Q: The target is a bacterial type III pantothenate kinase: MLLAIDVGNTHTVVGVHDGADWIAMWRRSTDADDTEDQIGVWLRGLFDLSGLPWKVDSAICASVVPALDPALDKMCERWLNVRLRFLRRGDQVGLKVSYEPPTAVGADRLANALGALVKYRPPIIVVDFGTATTFDAIDSEGTYAGGAILPGVHVSSQALFGRAAKLPAVEFKAPEKAIGKTTVQSLQSGIMLGYAGAIDALAARIGAELGEARVIATGGLGSLFLGLCESLEEYEPTLTLDGLLVAHERLSGN
The starting binder is a nanobody: QVQLVESGGGLVQAGDSLTLSCAASGRTDDGYRMGWFRQHPGKEREFVASIDLDDLITYYADSVKGRFTISRDDVKNMVYLQMNSLKPEDTAVYYCAASHAMFLRNPGLGYIYWGQGTQVTVSS

Backbone model:
């Protein structure tokens, strides 16, 4: 069994892969102060509750929170008796990176690119609806060519709500009409339809630079925007973890 | 931490319908798998239905397929169990449950938060 850990700025996702399929996935808030034993107790409890044997053969991580890396590695050593491998650079796994500097590409974005390349022919645009919404451009030769970063849907909504005390928090739901007749409808129009327009515009510009690229979505809100964005063709909810599986196979000489 | 409160239980006759509700409060992370379980007198709790919140995928125990429907109202943070064509053997205490699991192959496992339960009694 493979343990795959995706450490994001807001959430950490942990998956278990049995060699054929993902058999479990969990999410927790990312806390840079977590100790190896806090993480170990938490994960052991989830394995037990899920009817999974407390054993993995390998462990791999994509982390954008370096402060947590030693605790995760120590957790894997003390609790699972395995070393945690880290995806840090494209060259570790045969992914060419055209970015300046190449080491500035986050491990999650590298994993997304790997996952996409196994499933789709390049050129590819990956739109990841996370804490930030990221666009990752993969050119026709399979090289990570760069991308774009914009505030995520939650961050954008919170910025508006936090600055305007009379504006209520609203459900992330597209209104029937773009012209809102109420404050709630006006907020939903801007947050949902406006954001979808921004995604489409940027995907079109990046696509023009790459040639005719396939645009795929991932991240927690990606399924919601798949129906709203004309540019989004597919939703891959496990893309980052799929990329870590690919990275693990390449690091293991498979 | 998540707090779960069930409502909508009661006494009904065989063939009737009933809707159970579960109000979830506490944590703001919306990725829980939510489920319904039931416990017959003197027996262990058994799985009834679950719903994955991100993709709205539903699972049902064989004994309730086609009769029960689980659903979610994201605005109210509510999960419902619509129970149709009720039978005396559906008599049990019904529990709402929640999991941090985004996915688990077994839909009846991995639940860590539980409500207090609501009694459903189906008379012939």
């Amino acid at each position: 069994m493979l343990l795959a850990i995706d450490v994001g700025n807001t959430h950490t996702v942990v998956g278990v892969h049995d060699g054929a399929d993902w058999i479990a996935m969990w999410r927790r808030s990312t806390d840079a102060d977590d100790t190896e034993d806090q993480i170990g107790v938490w994960l052991r409890g989830l394995f037990d509750l899920s009817g999974l044997p407390w054993k993995v053969d390998s462990a791999i991580c994509a982390s954008v929170v370096p402060a947590l890396d030693p605790a995760l590695d120590k957790m894997c050593e003390r609790w699972l008796n395995v070393r945690l491998r880290f995806l840090r650079r494209g060259d570790q796994v045969g992914l060419k990176v055209s970015y300046e500097p190449p080491t500035a590409v986050g491990a999650d974005r590298l994993a997304n690119a790997l996952g996409a390349l196994v499933k789709y022919r390049p050129p590819i645009i990956v739109v990841d609806f996370g804490t930030a919404t990221t666009f990752d451009a993969i050119d026709s030769e399979g090289t990570y060519a760069g991308g774009a970063i914009l505030p995520g849907v939650h961050v954008s909504s919170q910025a508006l709500f936090g600055r305007a005390a009379k504006l209520p928090a609203v459900e992330f739901k597209a209104p029937e009409k773009a012209i809102g007749k109420t404050t709630v409808q006006s907020l939903q129009s801007g947050i949902m339809l406006g954001y979808a327009g921004a995604i489409d515009a940027l995907a079109a510009r990046i696509g023009a630079e790459l040639g005719e690229a396939r645009v795929i979505a991932t991240g927690g809100l990606g399924s919601l925007f798949l129906g709203l964005c004309e540019s989004l063709e597919e939703y891959e909810p496990t893309l980052t973890l799929d990329g870590l599986l690919v990275a693990h196979e390449r690091l293991s000489g498979n | 931490q998540v707090q779960l409160v069930e409502s909508g239980g009661g006494l009904v006759q065989a063939g009737d319908s009933l809707t159970l509700s579960c109000a979830a409060s506490g944590r703001t992370d919306d990725g829980y798998r939510m489920g319904w379980f039931r416990q017959h007198p003197g027996k262990e709790r058994e799985f009834v239905a679950s719903i994955d919140l991100d993709d709205l995928i539903t699972y049902y125990a064989d004994s309730v397929k086609g009769r029960f429907t689980i659903s979610r109202d994201d605005v109210k943070n509510m999960v419902y169990l619509q129970m149709n064509s009720l039978k005396p053997e559906d008599t049990a205490v019904y529990y709402c449950a929640a999991s941090h699991a985004m996915f688990l192959r077994n839909p009846g496992l991995g639940y860590i938060y539980w409500g207090q339960g609501t009694q459903v009694t189906v008379s012939s």
How does it sit?

A: Its CDR3 lies along a target strand. Binder Met102 and Phe103 form backbone hydrogen bonds with target Met25, while binder Arg105 forms one with Ile23 and a salt bridge with Asp18. Binder Leu104, Leu109, Gly110 and Ile112 meet a target helix at Leu49 and Ser50. Numbering is sequential along each chain, without an antibody scheme. All structures and binding effects here are computed predictions, not measurements.

Q: What does A101W/G110W do? Binder Ala101 grazes target Met25 and Trp26, and Gly110 hydrogen-bonds to Leu49, backbone to backbone.

A: This mutant is expected to be a weaker binder than the start. It has no reliable pose. Two large rings may not fit where the loop runs close to the target.

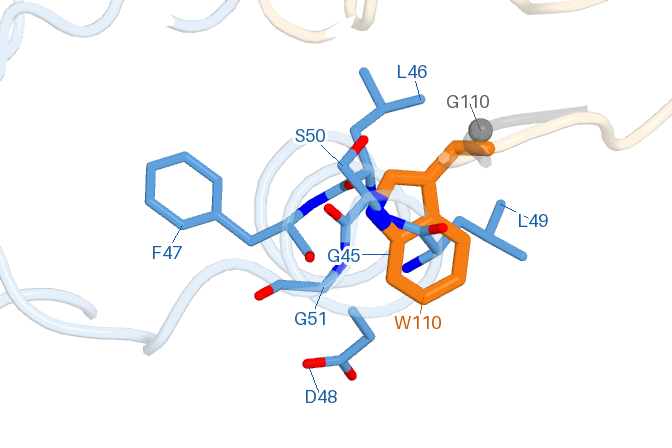
G110W overlaid on the earlier pose near target Leu49 and Ser50, with the old side chain gray, the new one orange and target residues blue. The close-ups each come from a single predicted structure, whose polar contacts are dashed; some don't hold up in repeat predictions, and the text doesn't count them.

Q: And F103L/L104F? Binder Phe103 rests on target Ile23 and Met25, and Leu104 on Ala24 and Ser50.

A: The swap is predicted to be deleterious, and the placement becomes uncertain. Position 104 sits between strand and helix, where a rigid ring may fit poorly, though the edits cannot be separated.

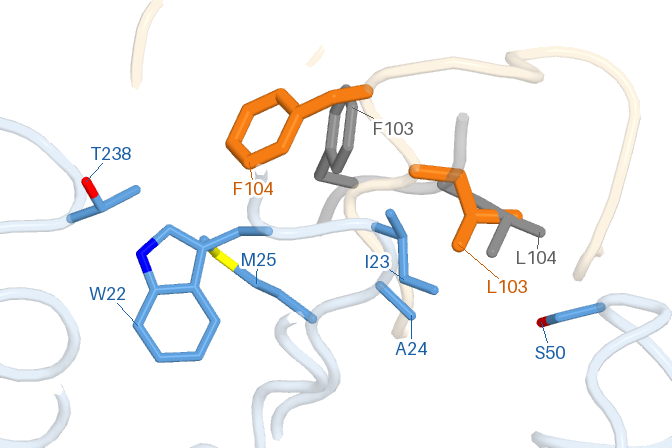
F103L/L104F beside target Ile23, Ala24, Met25 and Ser50.

Q: In D29T/D54G/Y111R, the old residues all make light contact: binder Asp29 with target His11, Arg27 and Ser29, Asp54 with Ser223, and Tyr111 with Leu49. What happens?

A: Predicted affinity is lower, with no dependable pose. Such faint contacts explain little, but removing two acids and adding an arginine may be unfavorable near target Arg27.

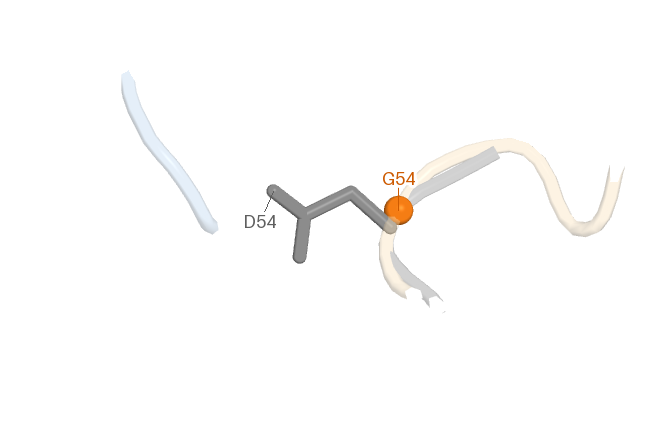
D54G overlaid on the earlier pose, with no target residue close enough to draw.

Q: What about D29L/G31M/G110I? Binder Asp29 and Gly31 brush target Arg27, and Gly110 has its backbone bond to Leu49.

A: The mutant is expected to bind more weakly, and its position is unresolved. Branched isoleucine could disturb the backbone at 110, or the hydrophobic CDR1 edits could suit their polar surroundings badly.

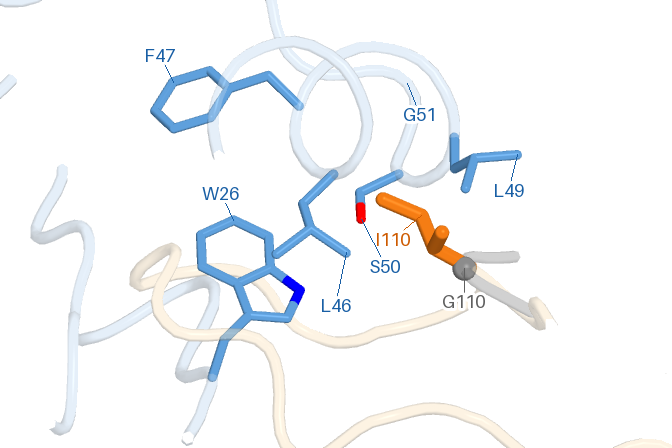
G110I overlaid on the earlier pose near target Leu46, Leu49 and Ser50.

Q: How does D30N/F103Y fare? Binder Asp30 just reaches target Arg27, and Phe103 covers Ile23 and Met25.

A: The pair is predicted to be beneficial and becomes the incumbent, the best design so far, on which further edits are made. Tyr103 keeps the same packing and backbone bond, while Asn30 has no lasting contact. The contacts do not explain the gain.

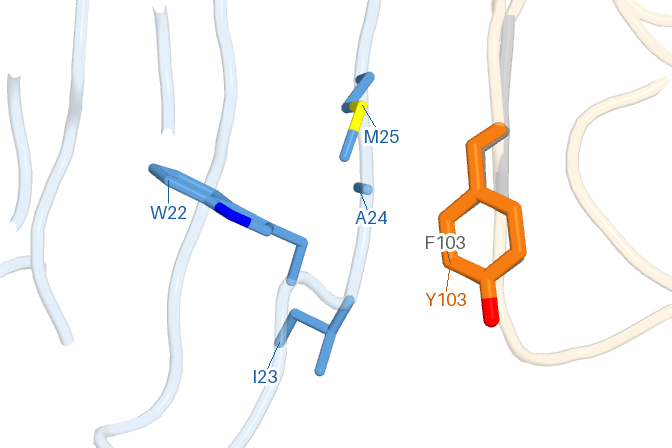
F103Y beside target Ile23, Ala24 and Met25.

Q: Next is D55S/H100Q/I112Q. Binder Asp55 and His100 have no consistent partner, and Ile112 leans on target Leu49.

A: Predicted affinity is higher, so all three edits carry forward. Gln100 forms a backbone bond with target Arg27 and both packs against and hydrogen-bonds to Trp42. Gln112 reaches Leu46 as well as Leu49, while Ser55 stays free. Elsewhere, binder Asp54 gains a salt bridge with Arg27, and Asp29 a hydrogen bond to target Ser29. Glutamine can pack with its stem and bond with its tip, which plausibly suits this partly polar surface, but no single edit can take the credit.

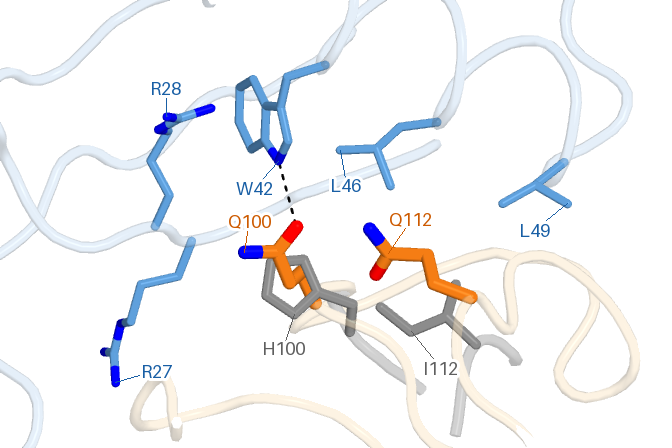
H100Q/I112Q near target Arg27, Trp42, Leu46 and Leu49.

Q: What of M102I/L104F? Binder Met102 touches target Val13, Met25, Trp26 and Arg27, and Leu104 touches Ala24 and Ser50.

A: It is expected to be a weaker binder than the incumbent. Ile102 loses Trp26 and Phe104 picks it up, but binder Leu109 leaves Ser50 and Gly110 loses its bond to Leu49. The ring may push the loop off the helix, a cost that new CDR2 contacts with target Ser223 and Leu224 apparently do not repay.

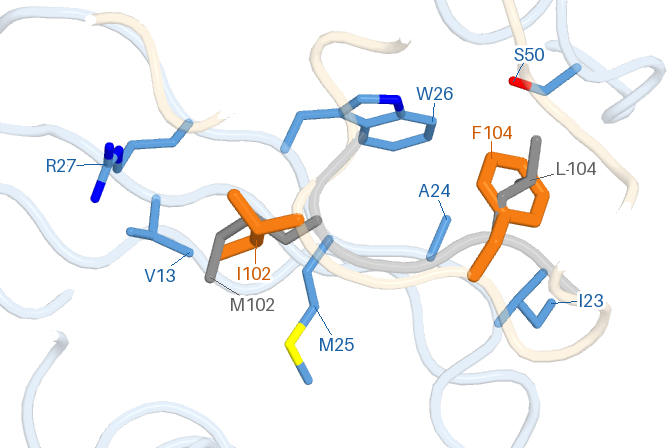
M102I/L104F among target Val13, Ala24, Met25, Trp26 and Ser50.

Q: And D29I/Y103N? Binder Asp29 hydrogen-bonds to target Ser29, and Tyr103 lies over Ile23 and Met25.

A: Predicted affinity is much lower, and no convincing pose emerges. Isoleucine cannot make that side-chain hydrogen bond, and small, polar asparagine is probably a poor cover for two hydrophobic residues.

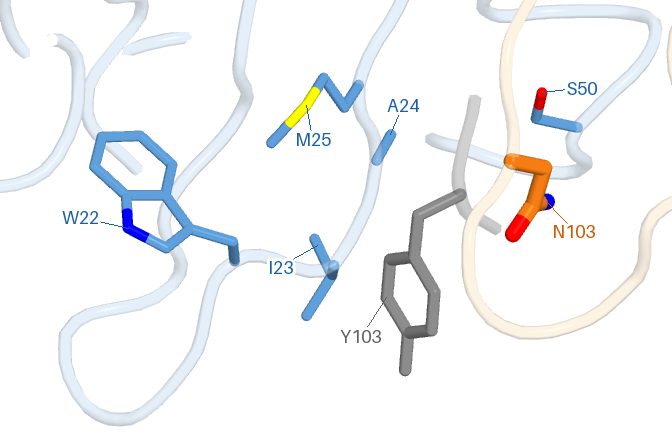
Y103N beside target Ile23, Ala24 and Met25.

Q: What follows from L104F/L109R/Q112Y? Binder Leu104 contacts target Ala24 and Ser50, Leu109 contacts Ser50, and Gln112 contacts Leu46 and Leu49.

A: The combination is predicted to be strongly deleterious. Phe104 keeps both partners, but Arg109 has none that persists and Tyr112 holds only Leu49. Binder Gln100 also loses its hold on Arg27 and Trp42. Bulkier side chains along the helix may shift the whole loop.

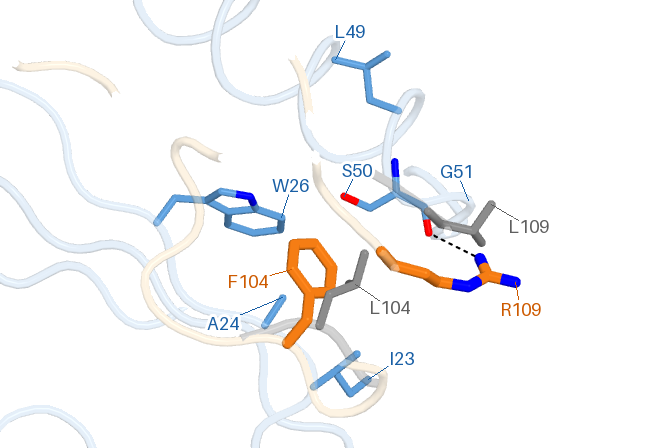
L104F/L109R near target Ala24, Leu49 and Ser50.

Q: How about M102Q/R105L? Binder Met102 spans target Val13 and Met25 through Arg27. Arg105 pairs with Asp18, and packs against and backbone-bonds to Ile23.

A: A far weaker binder is expected, with no trustworthy pose. Glutamine brings polarity to a largely hydrophobic spot, and leucine cannot form a salt bridge. Either could loosen the strand pairing.

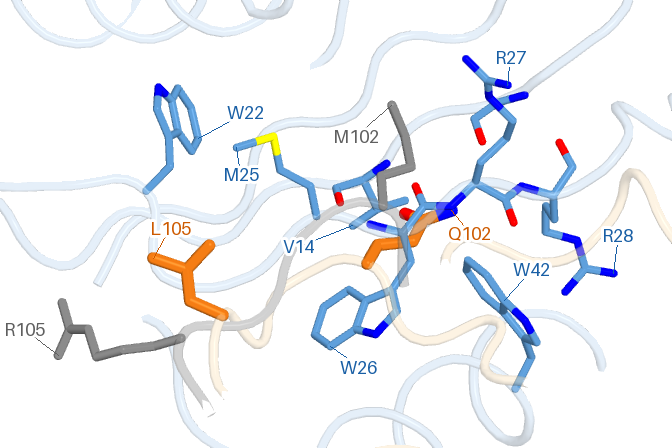
M102Q/R105L overlaid on the earlier pose near target Trp22, Met25, Trp26 and Arg27.

Q: What does M102I/Y103L do? Binder Met102 and Tyr103 both backbone-bond to target Met25 and together cover Val13, Ile23 and Met25 through Arg27.

A: This mutant is expected to be a stronger binder and becomes the incumbent. Both backbone bonds survive. Ile102 packs against Met25 and Arg27, and Leu103 adds Ala24 to Ile23 and Met25, although binder Arg105 gives up its Asp18 salt bridge and Ile23 packing. Compact aliphatic side chains may fit the strand well. Both Ile102 and Leu103 appear in earlier losing mutants alongside L104F, which casts suspicion on that phenylalanine.

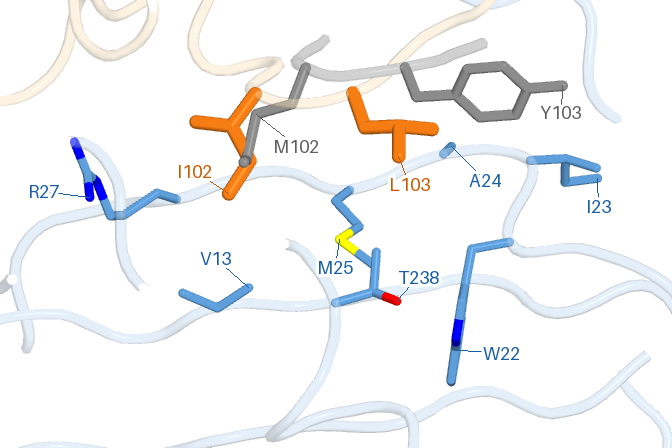
M102I/Y103L beside target Ile23, Ala24, Met25 and Arg27.

Q: Then D29Y/G110A? Binder Asp29 now only skims target His11 and Ser29, while Gly110 retains its backbone bond to Leu49.

A: Predicted affinity falls sharply. Ala110 loses the bond and only grazes Leu49 and Ser50, and binder Leu109 slips off Ser50. Tyr29 finds no stable partner, and binder Asn30 loses the hydrogen bonds it makes to target Ser29 in the incumbent. Even a methyl group may be too much at 110, though the CDR1 edit could share the blame.

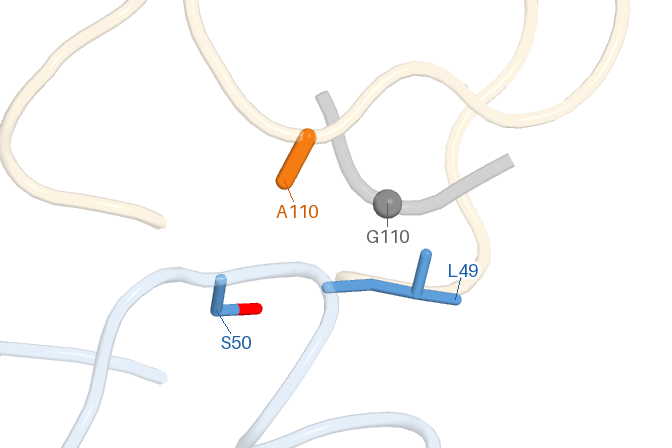
G110A beside target Leu49 and Ser50.

Q: What about Q100N/G110P? Binder Gln100 engages target Arg27 and Trp42, and Gly110 bonds to Leu49.

A: These edits are predicted to be highly deleterious, leaving the pose in doubt. Asparagine is one carbon shorter and may not reach Trp42, while proline restricts the backbone and has no amide hydrogen to donate.

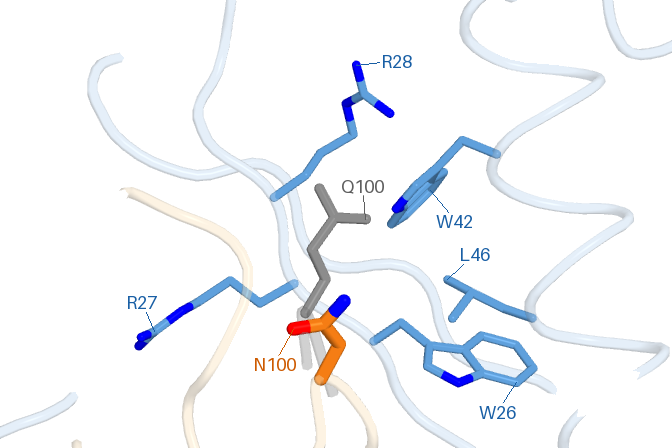
Q100N near target Arg27, Arg28 and Trp42.

Q: And D29R/S55A? Binder Asp29 lightly touches target His11 and Ser29, and Ser55 has no regular contact.

A: The mutant is expected to be a much weaker binder. Neither new residue settles against the target, and binder Asn30 again loses its bonds to Ser29. Ile102 regains Val13 and Arg105 regains Asp18 and Ile23, apparently without compensating. Asp29 may help position CDR1, and a positive charge could be unwelcome near target Arg27.

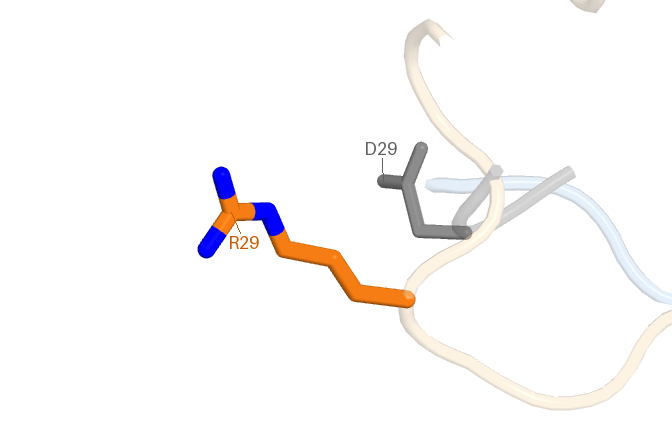
D29R with the old binder overlaid on the new pose and no target residue close enough to draw.

Q: How does L103F/L109G/G110K fare? Binder Leu103 covers target Ile23 through Met25, Leu109 rests on Ser50, and Gly110 bonds to Leu49.

A: Predicted affinity is far lower, and the binder has no well-defined placement. Phenylalanine at 103 is compatible with the starting pose, so the likelier causes are the lost side chain at 109 and the long, charged one at 110.

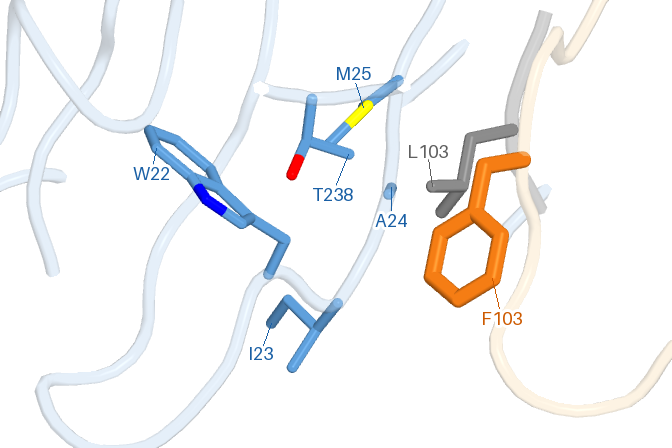
L103F beside target Ile23, Ala24 and Met25.

Q: Which design is best overall?

A: The incumbent, carrying D30N/D55S/H100Q/M102I/F103L/I112Q: QVQLVESGGGLVQAGDSLTLSCAASGRTDNGYRMGWFRQHPGKEREFVASIDLDSLITYYADSVKGRFTISRDDVKNMVYLQMNSLKPEDTAVYYCAASQAILLRNPGLGYQYWGQGTQVTVSS
It is expected to be a much stronger binder than the start, although confidence in its modelled interface is only moderate.

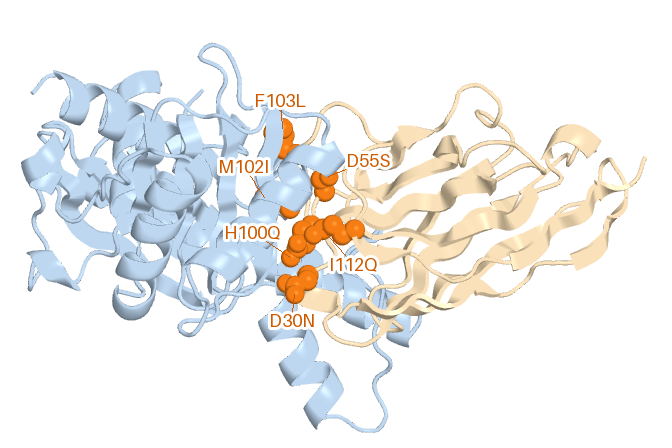
The final complex, with the target pale blue, the binder pale orange and side chains that differ from the start as orange spheres.

Q: So what does this target want from a binder?

A: The predictions favor a CDR3 that pairs its backbone with the target strand at Met25 and Arg27 while also holding the helix. On the binder, that means aliphatic isoleucine at 102 and leucine at 103 over the strand, leucines at 104 and 109 against Ser50, and glycine at 110 bonding to Leu49. Glutamines suit 100, by Trp42, and 112, by Leu46 and Leu49.

Polar contacts line the rim of the final model: binder Asn30 with target Ser29, Tyr32 and Asp54 with Arg27, and Arg105 with Asp21.

The predictions argue against replacing binder Gly110 or Asp29, putting phenylalanine at 104, or placing polar amides at 102 and 103. Since every edit comes with others, these preferences remain inferences from combinations.